The starting design was a 66-residue minibinder, with five strands and one helix, set against an AbiTii domain-containing protein from an unclassified Pseudanabaena.

Target: MLDAHSFDTVLLALESEPPAEALDEIGNGIRSGSLSDALLKLHDFAQANGQTALSQWAIAELNGYATDVTYPSYRTVSLQYFDSSGQAISSLSEPYGSWPLLNGVQILELHIKYGLTLKLPPEILDFLSQACDRKVFGGHVSPNQIEQLIAAIRTEAINQLKAL

Starting binder: PPEPLVDRPASAVVPERLKRLYGVKFELIEIDGELVLEGEAVVNGQRYLVHYYVEAQRIRAYRLPN

Folding the sequences together gives this model.
């Protein structure tokens, strides 16, 4: 019988195991369908073909970016701040609304329908509340902003694929 | 709560490859305010419940009875 170590070994192997994929399937998936699936296939193809930069880019987009690393400029989105009643605080949008959305595509795809409410640090919430003289409860990335970001990632993936 | 067999960090690659290579069908659930992908994997005839914590990027796995 498998023990905990054996299944853990299977899961660890999944991090590094690259299956082969056809290039036309990858291109079709980038244009339509799950971008998470397409990015994984693109990563696997790039790794198998010695395209290190493409492989690293695809996996970074799938997993997300750490706060201390360089990220592509298209990752900047517009954040809508709101108060405890859910009312938008539009005065904060222009000066403070540009925000790096560093979540991986897997997370982004879960939030296409309703958008993503960010958990902002209390220090940021306090600063923003003082700036607008209202209690800022949070910030929200709209479905449209998430769709635009996903479209930008699809465009970049196609451009990368064409450059091969 | 039951003790997991596996409880460690895992990238988004893991649930995507569980879907592709083991046919796992994930459902999105919420556990204690966290978004979790829940699915069943069958490996060498043994059933496992898999919880992938999407935001924490952490995987937990539990043995299921056959």
């Amino acid at each position: 019988m498998l023990d905990a170590h054996s299944f853990d070994t299977v899961l660890l192997a999944l991090e590094s195991e690259p299956p082969a994929e056809a290039l036309d399937e990858i291109g079709n998936g980038i244009r339509s369908g799950s971008l998470s699936d397409a990015l994984l296939k693109l990563h696997d193809f790039a790794q198998a073909n010695g395209q290190t930069a493409l492989s690293q880019w695809a996996i970074a987009e799938l997993n997300g970016y750490a706060t201390d690393v360089t990220y592509p400029s298209y990752r900047t989105v517009s954040l809508q701040y709101f108060d405890s009643s859910g009312q938008a605080i539009s005065s904060l949008s222009e000066p403070y609304g540009s925000w790096p959305l560093l979540n991986g595509v897997q997370i982004l795809e879960l939030h296409i329908k309703y958008g993503l409410t960010l958990k902002l640090p209390p220090e940021i919430l306090d600063f923003l509340s003082q700036a607008c003289d209202r209690k800022v409860f949070g910030g929200h990335v709209s479905p449209n902003q998430i769709e635009q970001l996903i479209a930008a990632i699809r465009t970049e993936a196609i451009n990368q694929l064409k450059a091969l | 709560p039951p003790e997991p067999l596996v409880d460690r960090p895992a990238s988004a690659v893991v649930p995507e490859r569980l879907k592709r290579l083991y046919g796992v069908k994930f459902e999105l659930i919420e556990i204690d305010g966290e978004l979790v992908l829940e699915g069943e994997a069958v490996v060498n005839g043994q059933r496992y419940l898999v919880h992938y914590y999407v935001e924490a990027q952490r995987i937990r796995a539990y043995r299921l009875p056959n």

The binder's helix lay across target L14, L40 and L62, with its R17 and R20 forming salt bridges to target D44. Its strands covered target F7 and L11 and also reached L110. All structures and outcomes here were computed predictions, not measurements.

## Round 1

The substitutions were V6→P, L37→I and A41→T. Binder V6 had rested on target D8 and L11, L37 had grazed target Q106, and A41 had met target F7. With these changes, the predicted result was a loss of binding. No reliable placement emerged. Proline lacks a backbone NH and may have disturbed the first strand.

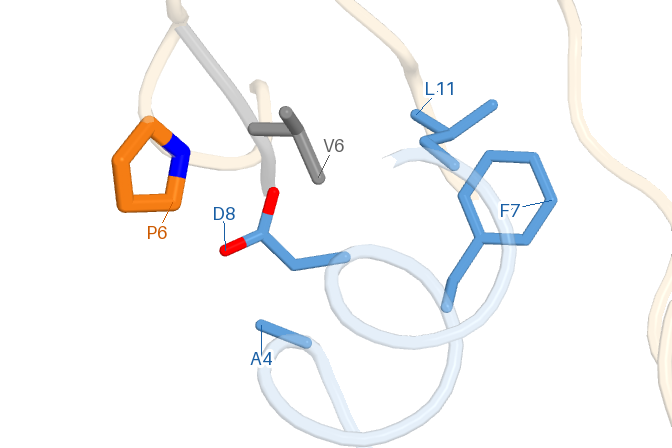
V6→P, overlaid on the earlier pose near target F7, D8 and L11, with the old side chain gray, the new one orange and target residues blue. In every panel, a dashed line is a polar contact in that particular model; some don't hold up in repeat predictions, and the text doesn't count them.

## Round 2

Next came E16→N and I59→E. Binder E16 had touched target S36 and hydrogen-bonded to Q106, close to the like-charged D37, while I59 had leaned on target L11. Relative to the starting design, the modelled interaction was weaker. The binder's position was uncertain, perhaps because a charge had replaced a hydrophobic partner for target L11.

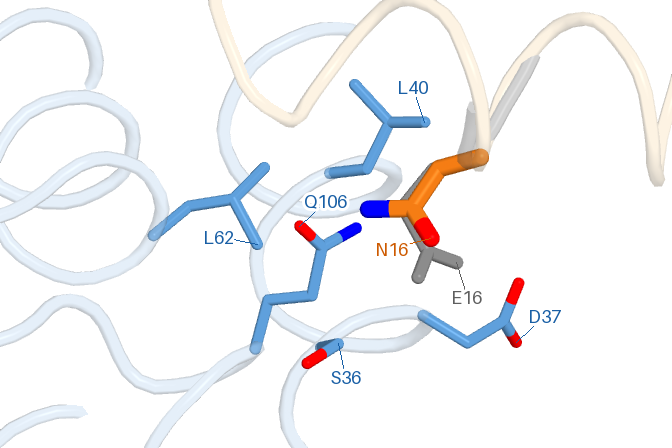
E16→N, overlaid on the earlier pose near target S36, D37 and Q106.

## Round 3

This round paired A10→I with V54→N. Binder A10 had skimmed target E15, and V54 had lain against target I107 and L110. Checked computationally, the pair looked about neutral and was not kept. I10 reached target L11 and E15, and N54 hydrogen-bonded to target N63 and Q106. Hydrogen bonds lost from binder S11 and A12 may have offset these gains.

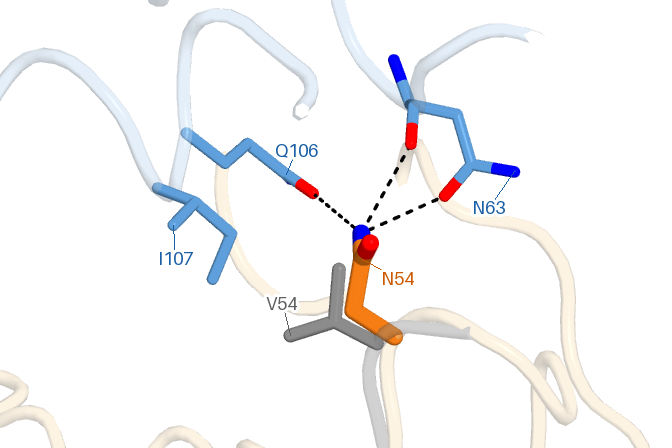
V54→N near target N63, Q106 and I107, with the old binder overlaid on the new pose.

## Round 4

The substitutions were R17→Y and L28→I. Besides its salt bridge, binder R17 had bonded to the backbone of target L14 and touched L14, P18 and L40. Binder L28 had met target L110. The model expected binding to fall. It gave no dependable pose, and losing the positive charge facing target D44 was a plausible cause.

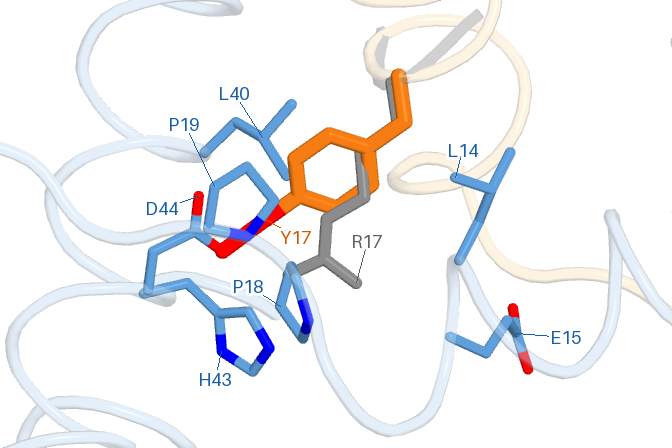
R17→Y near target L14, L40 and D44.

## Round 5

R8→Y, E16→L and A41→V came together. Binder R8 had formed a salt bridge with target D8 and touched L12, E16 sat by target S36, D37 and Q106, and A41 met target F7. The predicted result was a large improvement in binding, and this became the best design so far.

Y8 settled on target L11, V41 stayed on target F7, and L16 nestled against target S36, L40 and L62. Binder K19 gained a salt bridge to target D37. Leucine probably both removed a repulsion and covered a hydrophobic patch, whereas the asparagine of round 2 could only have removed the repulsion. No substitution was tested alone, so the credit remained shared.

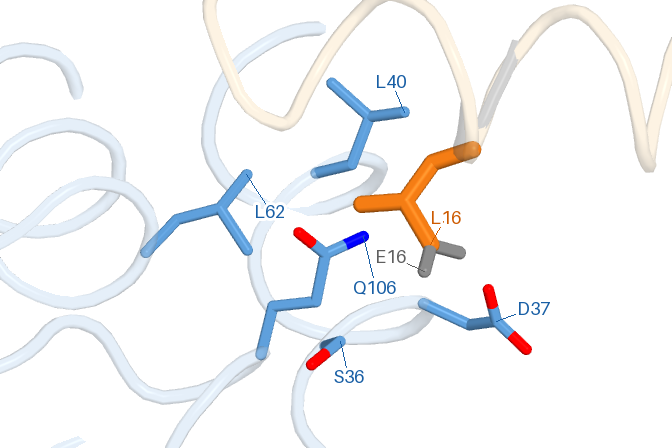
E16→L near target S36, D37, L40 and L62.

## Round 6

R17→L and R20→F replaced the two binder arginines paired with target D44. R17 had also bonded to the target backbone at L14, E15 and E17, and R20 had touched target P19. Relative to the best design so far, the predicted interaction was much weaker. No trustworthy pose remained, probably because neither hydrophobic replacement could supply the charge or hydrogen bonds.

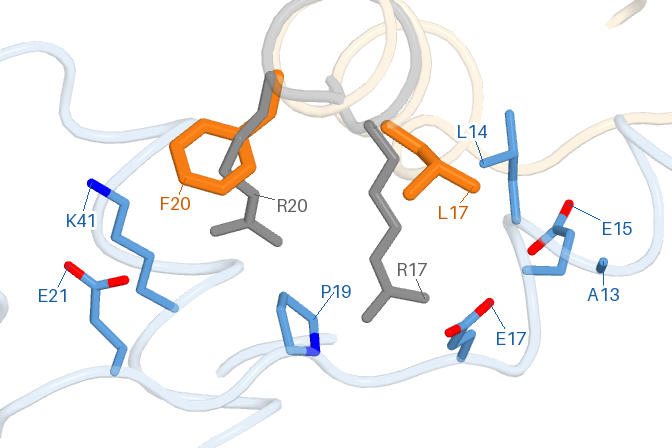
R17→L and R20→F, overlaid on the earlier pose near target L14, E15, E17 and P19.

## Round 7

The substitutions were R17→K, Y48→V and R63→F. Binder R17 had linked target D44 and the nearby backbone, Y48 had covered target F7, and R63 had paired with target D3. In simulation, the set looked like a major downgrade.

K17 paired with target E17 instead of D44 and kept just the backbone bond to L14. V48 still touched target F7, while F63 traded its salt bridge for contact with target L2. Charge alone may not have replaced arginine's branched, hydrogen-bonding tip at position 17.

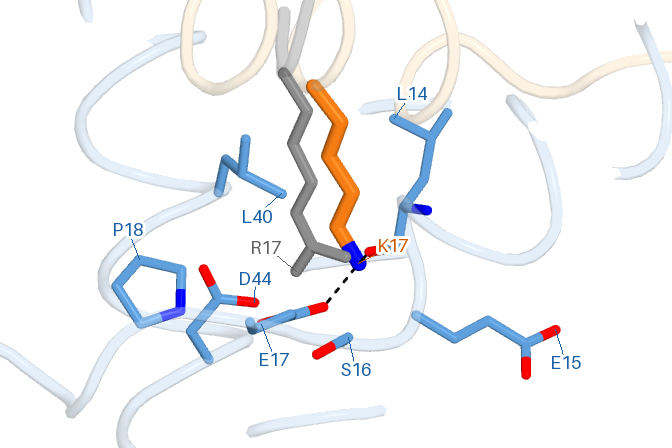
R17→K near target L14, E17 and D44.

## Round 8

This round combined A12→V, L35→F and L37→Y. Binder A12 had sat against target L62 and Q106, its backbone bonded to N63. Binder L35 and L37 had touched target L116 and L110, respectively. The model expected binding to fall sharply. It could not place the binder with confidence, and since every side chain had grown, crowding was a reasonable guess.

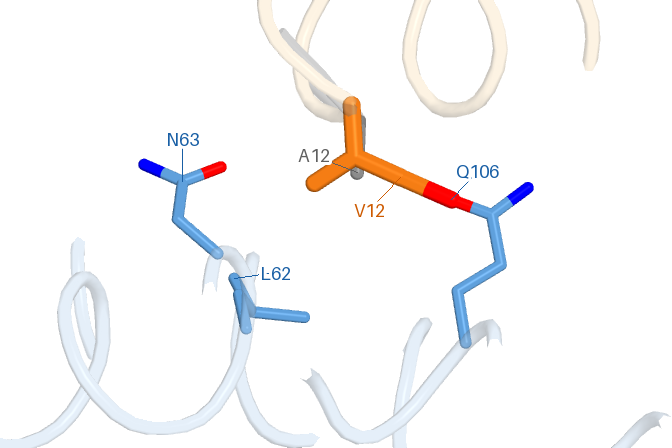
A12→V near target L62, N63 and Q106.

## Round 9

Next were V13→H, Y48→E and Q57→R. Binder V13 had touched target L40, Y48 had covered target F7, and Q57 had bonded to the backbone of target N63. The predicted result was a loss of binding. All these contacts survived, and H13 added a hydrogen bond to target E15, but binder S11 and V14 lost hold of that residue. Glutamate was also probably a poor neighbour for target F7's nonpolar ring.

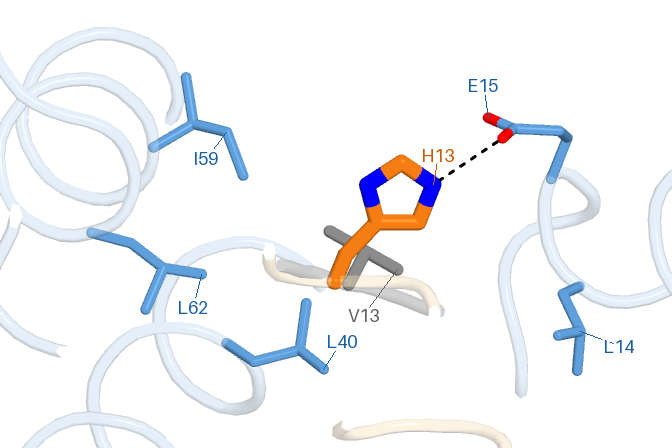
V13→H near target E15 and L40.

## Round 10

The substitutions were V13→E, P15→H and Y48→I. Binder V13 and Y48 had met target L40 and F7, respectively, and P15 had brushed target Q106. The modelled interaction was about as strong as that of the best design so far, which stayed in place.

E13 touched target L40 and I59 and made a backbone bond to N63, H15 bonded to target Q106, and I48 shifted to target L2. Losses elsewhere, including binder K19's salt bridge, may have cancelled the gains.

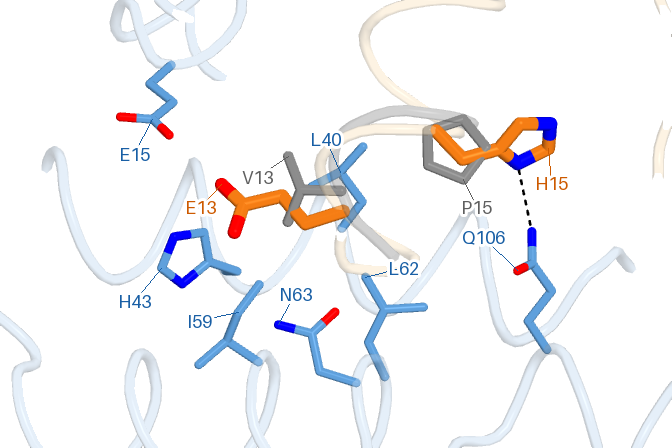
V13→E and P15→H near target L40, I59, N63 and Q106.

## Round 11

L28→S and Y48→L altered binder residues resting on target Y114 and F7, respectively. Computationally, the pair looked like a severe downgrade. S28 only grazed target L110. L48 touched target L2 and F7, but binder V41 and V50 both left F7. Thinner hydrophobic cover at both sites was the likely cost.

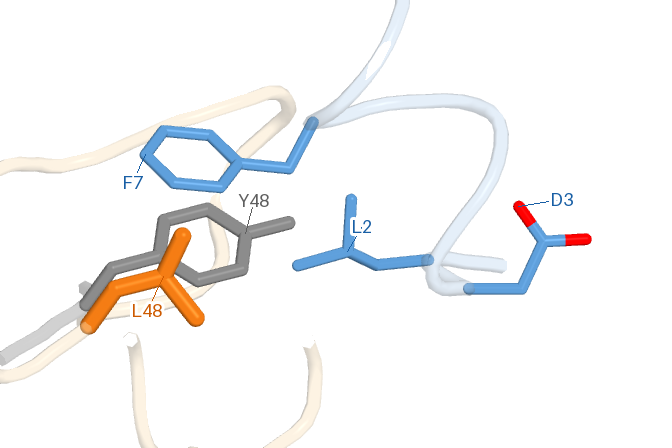
Y48→L near target L2 and F7.

## Round 12

Here the substitutions were L5→N and L18→A. Binder L5 had touched target A4, and L18 had spanned target L11 and L14. The model expected binding to drop steeply. N5 found no lasting partner, and A18 scarcely reached target L14, probably leaving a gap over the target's leucines.

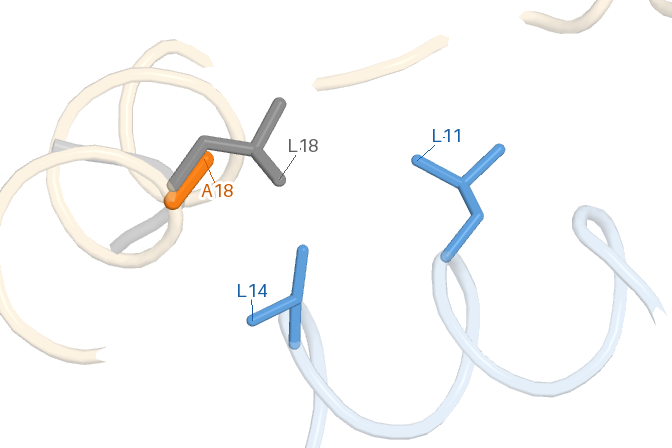
L18→A near target L11 and L14.

## Round 13

V6→T, S11→D and L21→R came together. Binder V6 had lightly touched target A4, F7, D8 and L11, S11 had hydrogen-bonded to target E15, and L21 had grazed target L14. The predicted result was improved binding, making this the best design so far.

T6 met target F7, and D11 bonded to target N63. R21 lay along target L14 and bonded to the backbone of A13. Arginine's long stem and polar tip seemed suited to doing both jobs, though its contribution was not isolated.

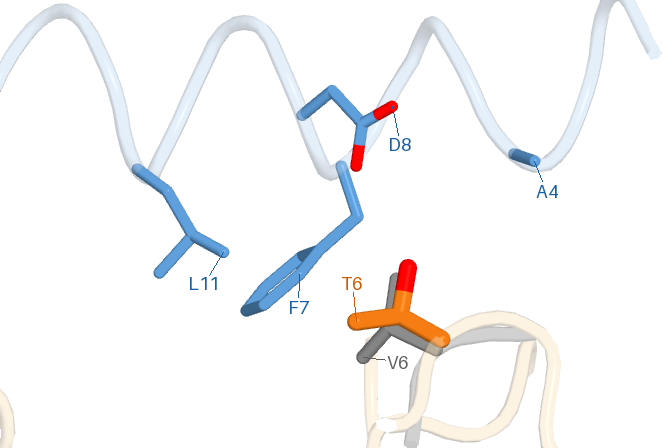
V6→T near target A4, F7, D8 and L11.

## Round 14

The substitutions were P15→G, R17→Y and V54→F. Binder P15 had skimmed target Q106, R17 had paired with target D44, and V54 had touched target I107 and L110. Relative to the best design so far, the predicted interaction was far weaker.

G15 made no stable contact, and F54 kept only target I107. Y17 hydrogen-bonded to target D44 but could not form a salt bridge. That loss may have mattered, as may glycine's tendency to loosen a helix.

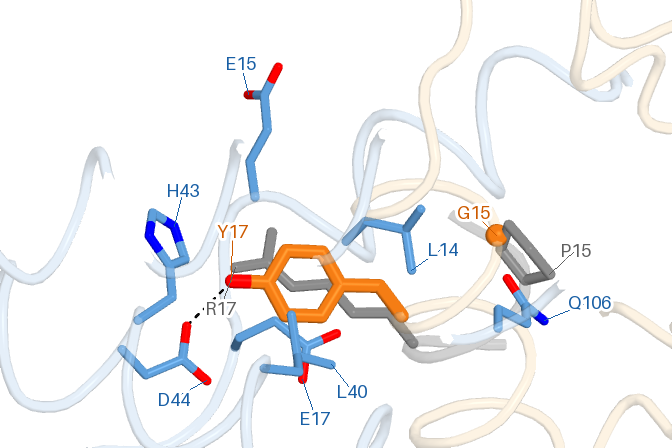
R17→Y and P15→G near target L14, D44 and Q106.

## Round 15

L5→D accompanied two reversions, Y8→R and D11→S. Binder L5 had touched target D3, Y8 had lain on target D8 and L11 with a hydrogen bond to D8, and D11 had bonded to target N63. In simulation, the set looked like a downgrade.

D5 bonded to the backbone of target F7, R8 regained its salt bridge while touching target L11, and S11 only brushed target N63. The contacts did not clearly explain the decline.

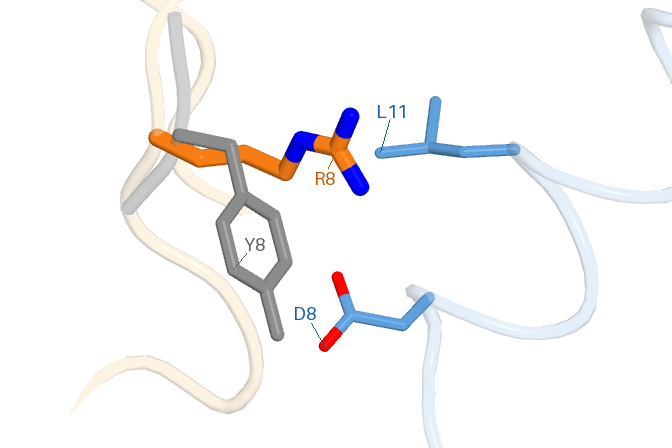
Y8→R near target D8 and L11.

## Round 16

This round paired Y8→R with R21→E. Binder Y8 had engaged target D8 and L11, and R21 had engaged target A13 and L14. The model expected binding to fall. R8 touched only target L11, while E21 lost the backbone bond and sat loosely by target L14 and the like-charged E17. Together with round 15, this hinted that tyrosine suited position 8 better than arginine.

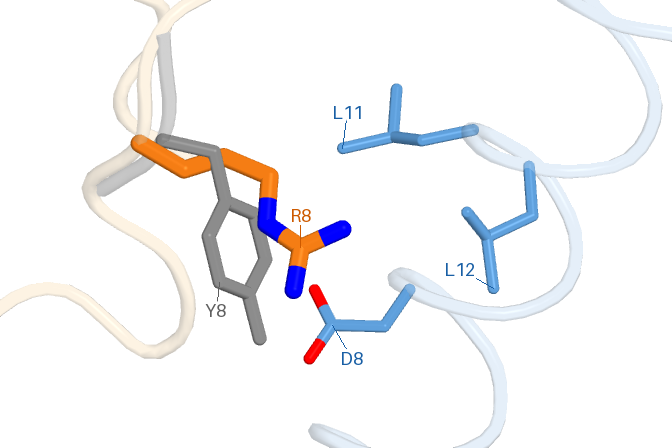
Y8→R near target D8, L11 and L12.

## Round 17

The substitutions were V13→L and V54→E. Binder V13 had rested on target L40, and V54 on target I107 and L110. The predicted result was an improvement in binding, and the pair was carried forward.

L13 reached target H43. E54 stayed against target I107 and hydrogen-bonded to N103 and the backbone of G104, although binder D11 left target N63. Glutamate's length and charged tip may have suited this boundary between a hydrophobic helix and a polar loop.

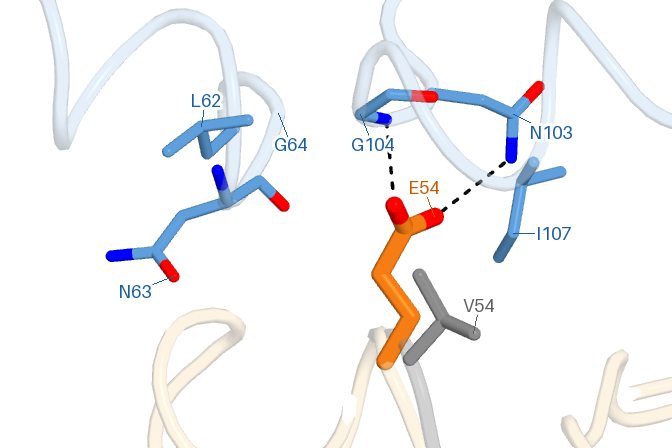
V54→E near target N103, G104 and I107, with the old binder overlaid on the new pose.

## Round 18

L18→Y, K19→R and E54→Q came together. Binder L18 had touched target L14, K19 had paired with target D37, and E54 had engaged target N103, G104 and I107. Relative to the best design so far, the modelled interaction was much weaker.

Y18 spread over target F7, L11 and L14, and R19 kept the salt bridge while adding bonds to target S34 and S36. Q54 lost target N103. That loss or strain from the bulkier tyrosine may have contributed, but the added contacts left the size of the drop unexplained.

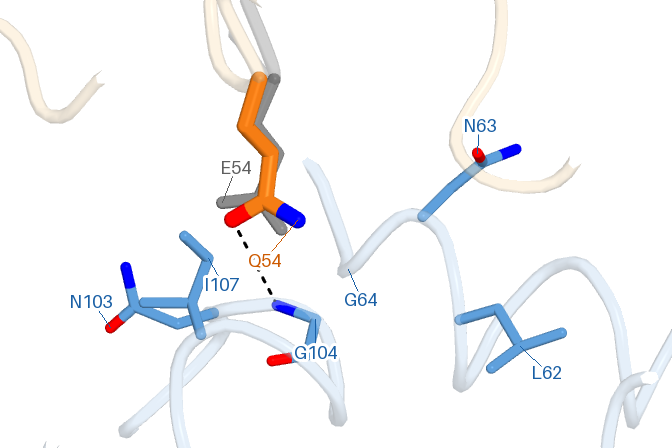
E54→Q near target N103, G104 and I107.

## What the predictions favored

The best design overall came from round 17, with a confidently modelled interface and far better predicted binding than the start. It carried V6→T, R8→Y, S11→D, V13→L, E16→L, L21→R, A41→V and V54→E.

Final binder: PPEPLTDYPADALVPLRLKRRYGVKFELIEIDGELVLEGEVVVNGQRYLVHYYEEAQRIRAYRLPN

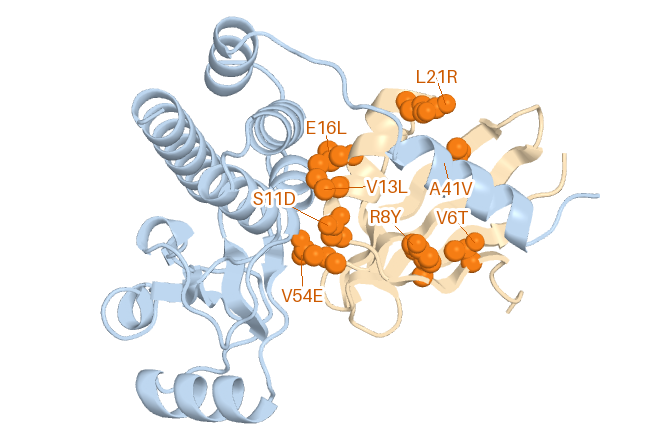
The final complex, with the target pale blue, the binder pale orange and side chains changed from the start as orange spheres.

Because substitutions always came in groups, preferences at single positions remained inferences. The binder's helix carried much of the interface. There the predictions favored leucine at 16 over target L40 and L62, leucines at 13 and 18 against target H43 and L14, and a small alanine at 12. They favored arginines at 17 and 20 for target D44, lysine at 19 for target D37, and arginine at 21 for the backbone of target A13.

Beyond the helix, they favored binder Y8 on target L11, binder Y48, V50 and A61 around target F7, and binder L28 and L37 along the target helix bearing I107. Glutamate at binder position 54 suited the target's N103 loop.

The predictions argued against replacing binder R17, even with lysine, shrinking binder L18 or L28, adding bulk at binder positions 12, 35 and 37 together, or placing acidic side chains at 16 and 21, beside the target's own acids.